# Tuning an antibody Fv against a bacterial N-acetyltransferase

The most distinctive residue at this site on a bacterial N-acetyltransferase is a helical arginine, which both chains of the starting antibody Fv reached. All structures and binding effects described here were predicted by computer, and none was measured in a lab.

Target sequence: MPANEMHANETRKTKMRDDPARSRFELEVDGAVAYADYRRQPGTLVIAYVYAPPVLRGTGAADRLMRAVAETARAEGRQIVPLCGYAAAWLRRHRDLPG

Starting Fv: VH: EVQLVESGGGLVQPGGSLRLSCAASGFTFSDYFMNWVRQAPGKGLEWVGEIVTLDGDTTTHYAESVKGRFTISRDDSKNSLYLQMNSLKTEDTAVYYCARDSLGIGSPSYTPGGLDPWGQGTTVTVSS VL: DIVMTQTPLSLSVTPGQPASISCKSSQSLLLGENYIYLNWVLQKPGQSPQRLIYEASKRASGVPDRFSGSGSGTDFTLKISRVEAEDVGVYYCMQNRGYPTFGQGTKLEIK

The two are predicted to dock like this:
């Protein structure tokens, strides 16, 4: 579990899990799991693949997953390196926001 | 054979509208994000915008020079990309190319490979 | 936006001689240790652009090995070891770390 969560009750209900054995972040919604495959490197968090099963597509699950990934990267002082198209597109969209 | 073919270019007066099409073949179109890039006569390449899919929703982003005037859309059932151009200006005169993003949704690509392939282009002339 | 600056803007080269094109970006295109968001695009006369080099140094399919790319961070170079007549055209560097932007182009001509 990321150590820097600000709202325990809210994050417990939608909390992304870190599965280091599989090197992926997971967000479970109603029994279905969206995930992001990662590699941690010095100063960076490489996101190699983002997947949402069909039942979660169009629900915002992958967006919530990437937001949690970005929060984790910020808390760890890491820059995200997007190697998959979804992650790259997501970061381009959110690079234009203040922050 | 991977192929992109633009059409719909022509002559239009300032303030007018035009719709460009890009027909795709030889690859699974719905797996890829798409871009429009233009080239004014005798000038270099200028990115116009992209269309991406995020979590089942399709979103678009535009260069500042066209934002609010141009709209990118796609129809995956027809393997087609579109550019609706409104309020055209003389500085919009260019050859317009569609280009496939080497990064796509659902693709196992692990490299930032740029834009490939490009179409042959279609010419838009905005003149009084 | 990330500004891409190419030099020279024009080259005239004797066939068989080398050519070198520089591209500088206003921000680093290196993410992590090895991921470089720099591409080279060639537009031959009367043709549409085609991908030449990606990740600064990787040749696209079908590109001859006389083309090589190098560089990291903000400084990049495209080299042609022996220029041939078919290499005539305009070479653009392009970044896709952010929304894509292109250099001004370098026109390569045969002397």
């Amino acid at each position: 579990m990321p150590a820097n969560e600000m709202h325990a009750n809210e994050t417990r209900k939608t909390k992304m899990r870190d599965d280091p054995a599989r090197s992926r972040f997971e967000l479970e919604v109603d029994g279905a799991v969206a995930y992001a495959d990662y590699r941690r490197q010095p100063g960076t968090l490489v996101i190699a693949y983002v997947y949402a099963p069909p039942v979660l597509r169009g629900t915002g699950a992958a967006d919530r997953l990437m937001r949690a990934v970005a929060e984790t990267a910020r808390a760890e002082g890491r820059q995200i390196v997007p190697l998959c198209g979804y992650a790259a597109a997501w970061l381009r969209r959110h690079r234009d926001l203040p922050g | 054979e991977v192929q992109l073919v633009e059409s719909g270019g022509g002559l239009v007066q300032p303030g007018g509208s035009l719709r460009l099409s890009c027909a795709a073949s030889g690859f699974t179109f719905s797996d890829y994000f798409m871009n429009w890039v233009r080239q004014a006569p005798g000038k270099g390449l200028e990115w116009v915008g992209e269309i991406v899919t995020l979590d089942g929703d399709t979103t678009t982003h535009y260069a500042e020079s066209v934002k609010g005037r141009f709209t990118i859309s796609r129809d995956d059932s027809k393997n087609s990309l579109y550019l609706q151009m409104n309020s055209l200006k003389t500085e919009d005169t260019a050859v317009y190319y569609c280009a496939r993003d080497s990064l796509g949704i659902g693709s196992p690509s692990y490299t930032p490979g740029g834009l490939d392939p490009w179409g042959q282009g279609t010419t838009v002339t905005v003149s009084s | 936006d990330i500004v891409m600056t190419q030099t020279p803007l024009s080259l005239s080269v004797t066939p068989g001689q080398p050519a070198s094109i520089s591209c500088k970006s206003s921000q680093s295109l290196l993410l992590g240790e090895n991921y470089i968001y720099l591409n080279w695009v060639l537009q031959k006369p009367g043709q549409s652009p085609q991908r030449l080099i990606y990740e600064a140094s990787k040749r696209a399919s079908g590109v001859p090995d006389r083309f090589s790319g190098s560089g990291s961070g903000t400084d990049f170079t495209l080299k042609i070891s022996r220029v041939e007549a078919e290499d005539v055209g305009v070479y653009y560097c392009m970044q896709n770390r952010g929304y894509p932007t292109f250099g001004q182009g370098t026109k390569l001509e045969i002397k």

That arginine, target Arg92, formed salt bridges with heavy Glu50 and Asp101 and also contacted light Asn96 and Tyr99. Nearby, CDR-H2 covered target Tyr86, Ala89 and Arg93, while CDR-L1 lay along the strand from target Gln79 to Pro82. Antibody residues are marked heavy or light and numbered sequentially along each chain.

## 1. Heavy L54F/I105P and light Y99F

Heavy Leu54 in CDR-H2 rested against target Tyr86, Ala89 and Arg93, heavy Ile105 in CDR-H3 had no lasting contact, and light Tyr99 in CDR-L3 leaned on target Arg92. The variant underperformed the start in silico and could not be placed reliably on the target. A crowded phenylalanine or a proline-stiffened loop could be responsible, but the changes were not separated.

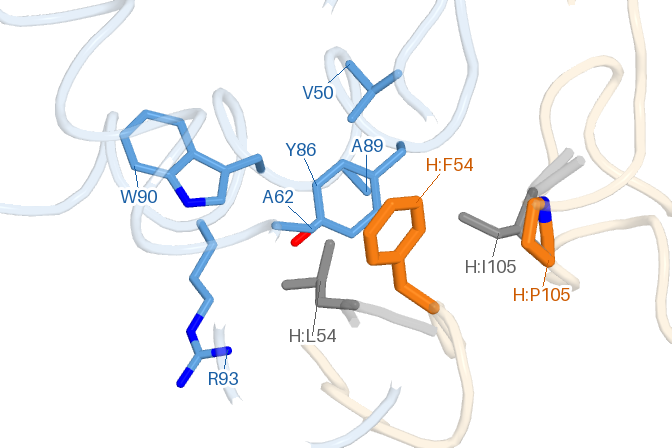
Heavy L54F/I105P laid onto the earlier pose near target Tyr86, Ala89 and Arg93, with old side chains gray, new ones orange and target residues blue. Each close-up shows one of several predicted models, with close polar atoms joined by dashes; some don't hold up in repeat predictions, and the text doesn't count them.

## 2. Light Y99F

Alone, this change removed the hydroxyl from the ring lying against target Arg92. It was predicted to be neutral and was not kept. The phenylalanine touched target Arg92 and Arg93, and the latter traded its contact with heavy His61 for a salt bridge to heavy Glu50. The hydroxyl appeared dispensable.

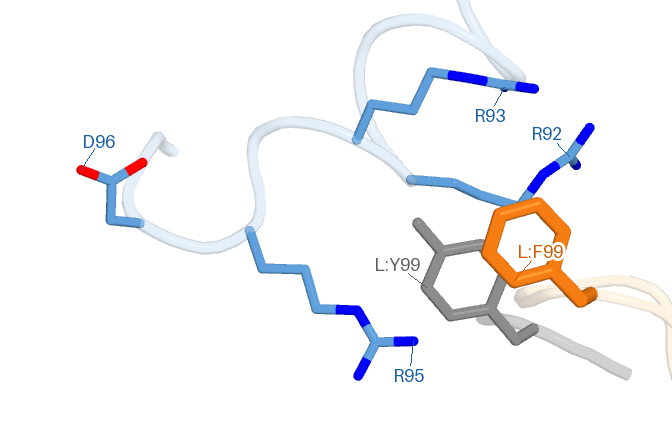
Light Y99F beside target Arg92, Arg93, Arg95 and Asp96.

## 3. Heavy D55T

Heavy Asp55 in CDR-H2 hydrogen-bonded to the target backbone at Gly58 and from Gly60 to Ala62, and also touched target Tyr86. The predicted effect was negative, and no dependable pose emerged. A carboxylate suits a run of backbone amides, and neutral, branched threonine probably could not take its place.

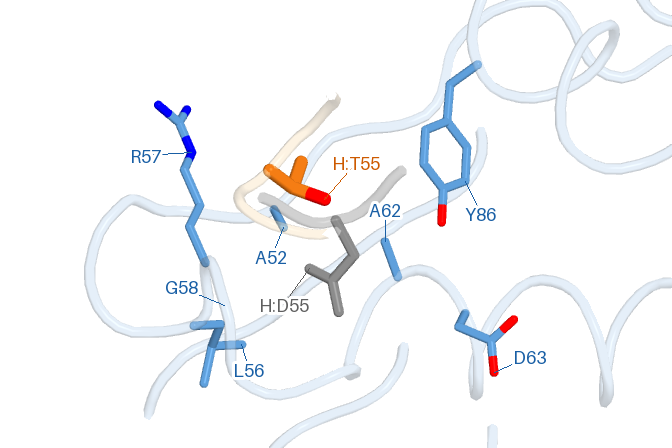
Heavy D55T near target Gly58, Ala62, Asp63 and Tyr86.

## 4. Heavy P108G/D116Y and light Y99F

Neither heavy Pro108 nor Asp116, both in CDR-H3, consistently touched the target, while light Tyr99 lay on target Arg92. The variant was predicted to bind more tightly and became the best design so far, carrying all three changes forward.

In a shifted pose, heavy Gly108 made a main-chain hydrogen bond with target Gly85, and light Phe99 moved to target Arg95. Heavy Asp55 left target Gly58 and bonded to target Tyr86, while heavy Tyr116 found no steady partner. Removing proline plausibly freed the loop backbone to meet the target, although the gain cannot be assigned to any one change.

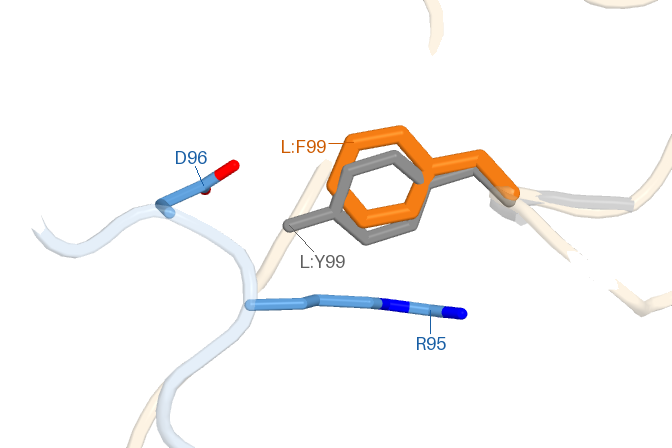
Light Y99F near target Arg95 and Asp96, with the old binder laid onto the new pose.

## 5. Light I36T

Light Ile36 in CDR-L1 had no regular contact with the target. Threonine was predicted to be strongly deleterious, leaving the pose uncertain. Target contacts do not explain this, but the isoleucine may have supported its loop from within, positioning neighbors such as light Tyr35.

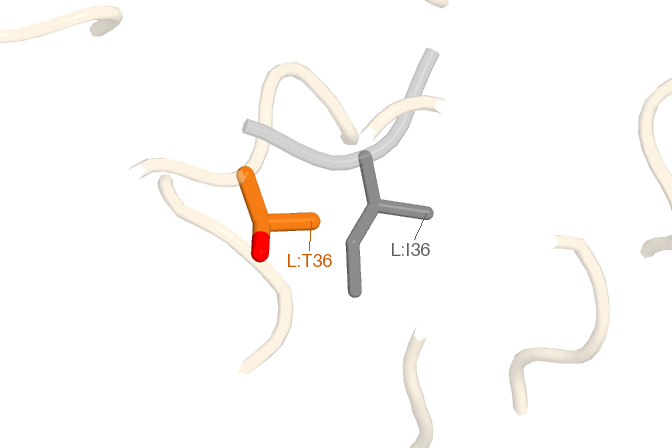
Light I36T, with no target residue close enough to draw.

## 6. Heavy S109D

Heavy Ser109 in CDR-H3 only grazed target Leu83. With aspartate there, the design was less likely to bind, by the model. The new residue made no stable contact, and the pose moved, returning heavy Asp55 from target Tyr86 to Gly58 and taking heavy Leu54 off target Trp90. An unpaired charge near a hydrophobic residue may have been unwelcome.

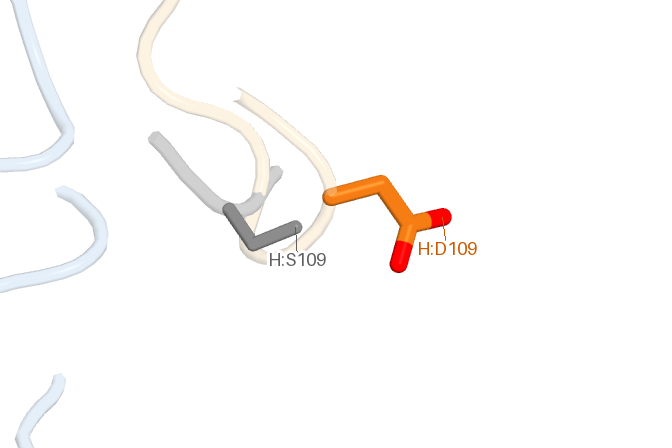
Heavy S109D, with the old binder laid onto the new pose and no target residue near enough to draw.

## 7. Heavy D57Q

Heavy Asp57 in CDR-H2 sat against target Arg93 in a salt bridge. The glutamine variant was predicted to bind more weakly. The new side chain merely brushed target Gly58, and the pose shifted, again costing the hydrogen bond to target Tyr86 and the packing against Trp90. The charge pair had probably helped hold this loop on the helix.

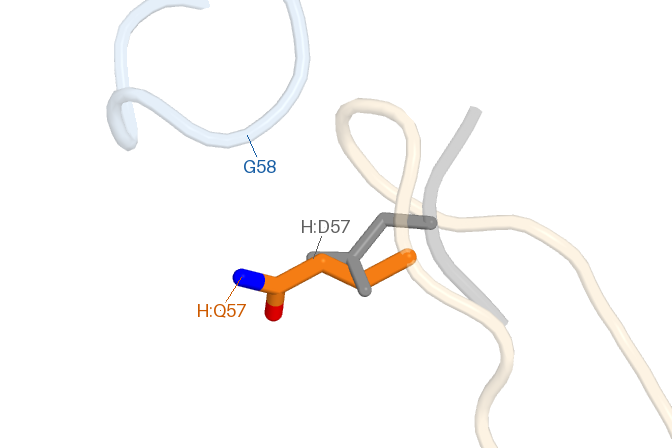
Heavy D57Q near target Gly58, with the old binder laid onto the new pose.

## 8. Heavy F33W and light G32L/Y35W

Heavy Phe33 in CDR-H1 contacted target Ala89 and Arg92. In CDR-L1, light Gly32 skimmed target Thr44, Gln79 and Val81, while light Tyr35 covered target Val81 and Pro82 and hydrogen-bonded to the latter's backbone. The predicted effect was strongly negative, with no trustworthy pose. Every change added bulk close to the target, so crowding is a reasonable guess, though no single culprit can be named.

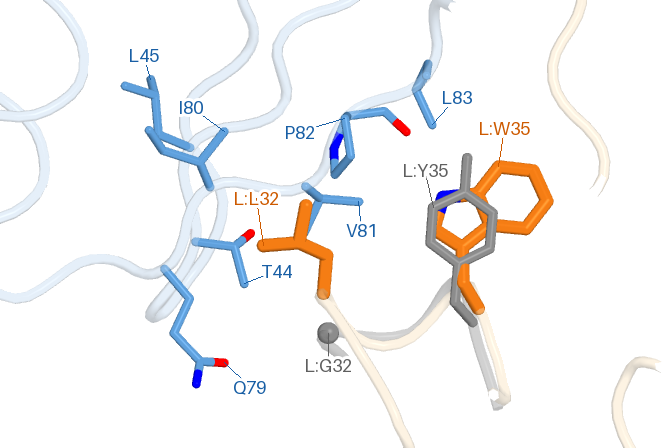
Light G32L/Y35W laid onto the earlier pose near target Thr44, Gln79, Val81 and Pro82.

## 9. Heavy S107N

Heavy Ser107 in CDR-H3 had no persistent partner on the target. Asparagine underperformed in silico. It lightly touched target Gly85, while heavy Glu50 gained packing against target Arg92 and light Tyr35 against target Leu83. These added contacts do not account for the decline.

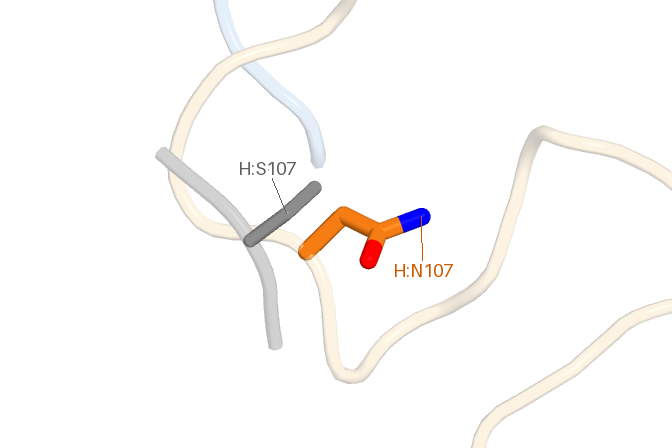
Heavy S107N, with no target residue within drawing range.

## 10. Heavy G104D

Heavy Gly104, also in CDR-H3, made no sustained target contact. The variant was predicted to bind far more tightly, and the change joined the earlier three in the best design so far.

The aspartate itself hardly touched target Gly85, but its neighbors found new partners. Heavy Ile105 formed a main-chain hydrogen bond with target Tyr86 and settled against target Ala89, and heavy Ser107 took over the backbone bond to target Gly85 from heavy Gly108. Replacing a flexible glycine probably favored a loop shape that fitted the start of the helix, where backbone amides typically lack partners.

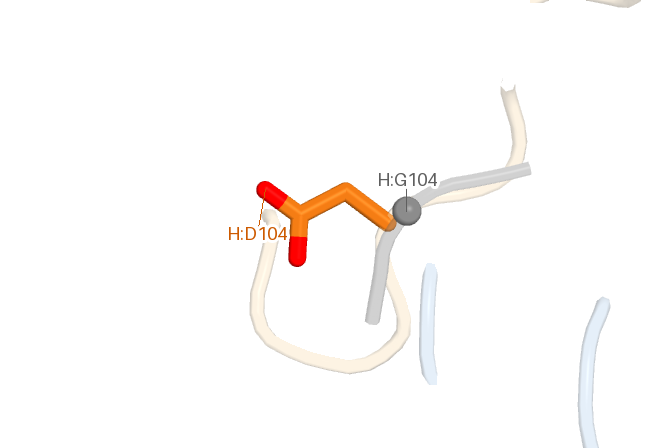
Heavy G104D, with no target residue close enough to be shown.

## 11. Heavy Y110M

Heavy Tyr110 in CDR-H3 nestled against target Pro82, Cys84 and Ala88, and its backbone bonded to that of target Leu83. Methionine made the design much less likely to bind, by the model. It kept the backbone bond and touched target Pro82 through Cys84, but missed Ala88. Light Tyr35 also lost its hydrogen bond to target Pro82, and light Asn34 its contact with target Val81. The tyrosine likely filled this surface and steadied the adjoining light chain better than a flexible side chain could.

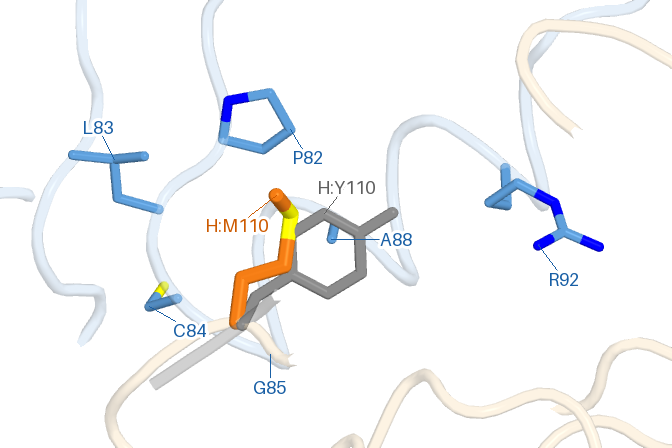
Heavy Y110M among target Pro82, Leu83, Cys84 and Ala88.

## 12. Heavy V52W/S107Y/Y110F

Heavy Val52 in CDR-H2 touched target Arg93, heavy Ser107 held the backbone bond to target Gly85, and heavy Tyr110 lay on target Pro82, Cys84 and Ala88. This combination underperformed by a wide margin in silico.

The tryptophan spread over target Ala89, Arg92 and Arg93, and the new tyrosine reached target Ala52, Arg57, Ala62 and Tyr86. However, the backbone bonds to target Gly85 and Leu83 disappeared, as did the salt bridge from heavy Asp101 to target Arg92, and the phenylalanine touched only target Leu83 and Cys84. Extra packing apparently did not repay the lost polar contacts, whichever change was responsible.

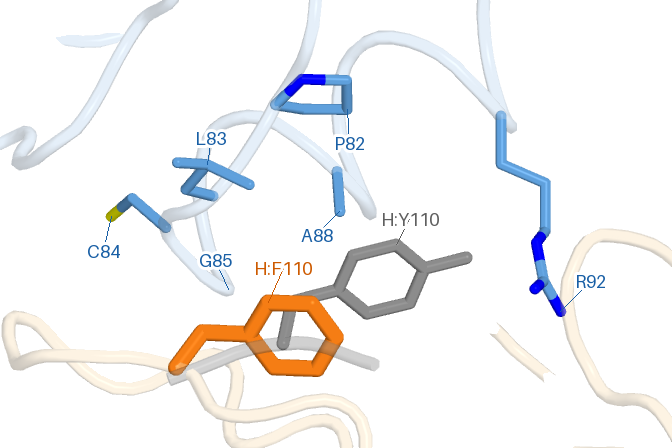
Heavy Y110F among target Pro82, Leu83, Cys84, Ala88 and Arg92.

## 13. Heavy D55I/S107F/G108N

Heavy Asp55 hydrogen-bonded to target Tyr86 but sat near the like charge of target Asp63. Heavy Ser107 bonded to target Gly85, and heavy Gly108 just reached target Leu83 and Cys84. Together the changes were predicted to be highly deleterious, and no pose could be assigned with confidence. Any relief of charge repulsion was presumably outweighed by losing the aspartate's hydrogen bond, disturbing CDR-H3, or both.

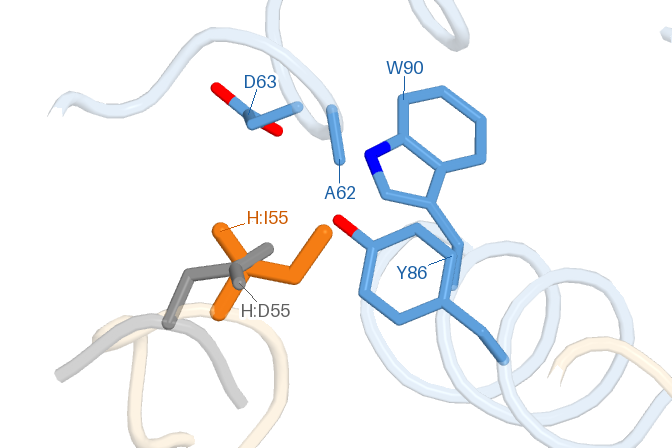
Heavy D55I laid onto the earlier pose near target Ala62, Asp63, Tyr86 and Trp90.

## 14. Heavy G108F

Heavy Gly108 had only glancing contact with target Leu83 and Cys84. Phenylalanine left predicted binding about the same and was not adopted. Its ring reached target Tyr49, and heavy Ile105 gained packing against target Tyr86. This tolerance suggests that any benefit from P108G lay more in removing proline than in having glycine.

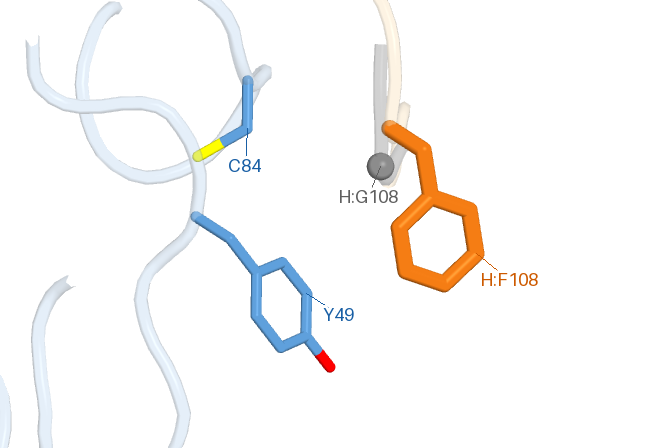
Heavy G108F with target Tyr49 and Cys84.

## 15. Heavy D104I/G108Y/Y110L

Heavy Asp104 grazed target Gly85, heavy Gly108 skimmed target Leu83 and Cys84, and heavy Tyr110 covered target Pro82, Cys84 and Ala88. The variant was predicted to bind far more weakly.

In a shifted pose, the isoleucine made a backbone bond with target Gly85, and the new tyrosine bonded to target Asp37 and lay against Ala48 and Tyr49. The leucine lost target Pro82, Ala88 and the backbone bond to Leu83. Removing heavy Tyr110 is a plausible cause, given variant 11, but losing heavy Asp104 may also have mattered.

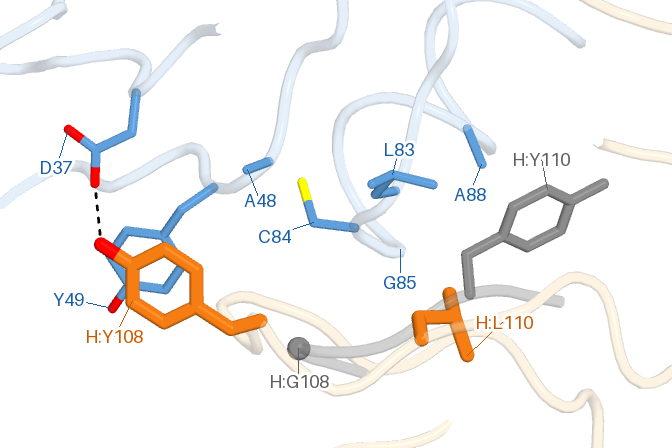
Heavy G108Y/Y110L near target Asp37, Tyr49, Leu83 and Cys84, with the old binder laid onto the new pose.

## The best design and what this target wants

Variant 10 was the best overall, carrying heavy G104D/P108G/D116Y and light Y99F. It far outperformed the start in silico, with a confidently predicted interface.

Final Fv: VH: EVQLVESGGGLVQPGGSLRLSCAASGFTFSDYFMNWVRQAPGKGLEWVGEIVTLDGDTTTHYAESVKGRFTISRDDSKNSLYLQMNSLKTEDTAVYYCARDSLDIGSGSYTPGGLYPWGQGTTVTVSS VL: DIVMTQTPLSLSVTPGQPASISCKSSQSLLLGENYIYLNWVLQKPGQSPQRLIYEASKRASGVPDRFSGSGSGTDFTLKISRVEAEDVGVYYCMQNRGFPTFGQGTKLEIK

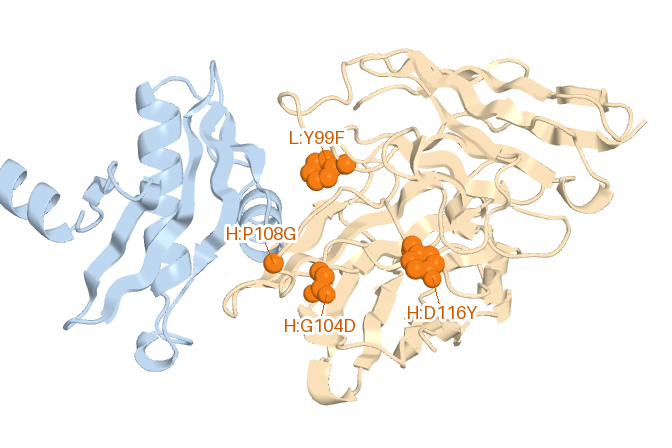
The whole final complex, with the target pale blue, the binder pale orange and side chains that differ from the start as orange spheres.

The predictions favor a CDR-H3 whose backbone meets target Leu83, Gly85 and Tyr86. That fit came with aspartate at heavy 104, serine at heavy 107, no proline at heavy 108 and tyrosine at heavy 110.

Along the target helix, they favor hydrophobic cover from heavy Phe33, Leu54, Leu103 and Ile105, bordered by aspartates: heavy Asp101 for target Arg92, heavy Asp57 for target Arg93 and heavy Asp55 for target Tyr86. On the strand, light Tyr35 supplies both a ring and a hydrogen bond to target Pro82.

They argue against replacing heavy Tyr110, removing the charge at heavy 55 or 57, placing aspartate at heavy 109, or enlarging several close contacts at once. Residues with little target contact also deserve care, since light I36T and heavy G104D produced large predicted effects in opposite directions, probably through loop shape.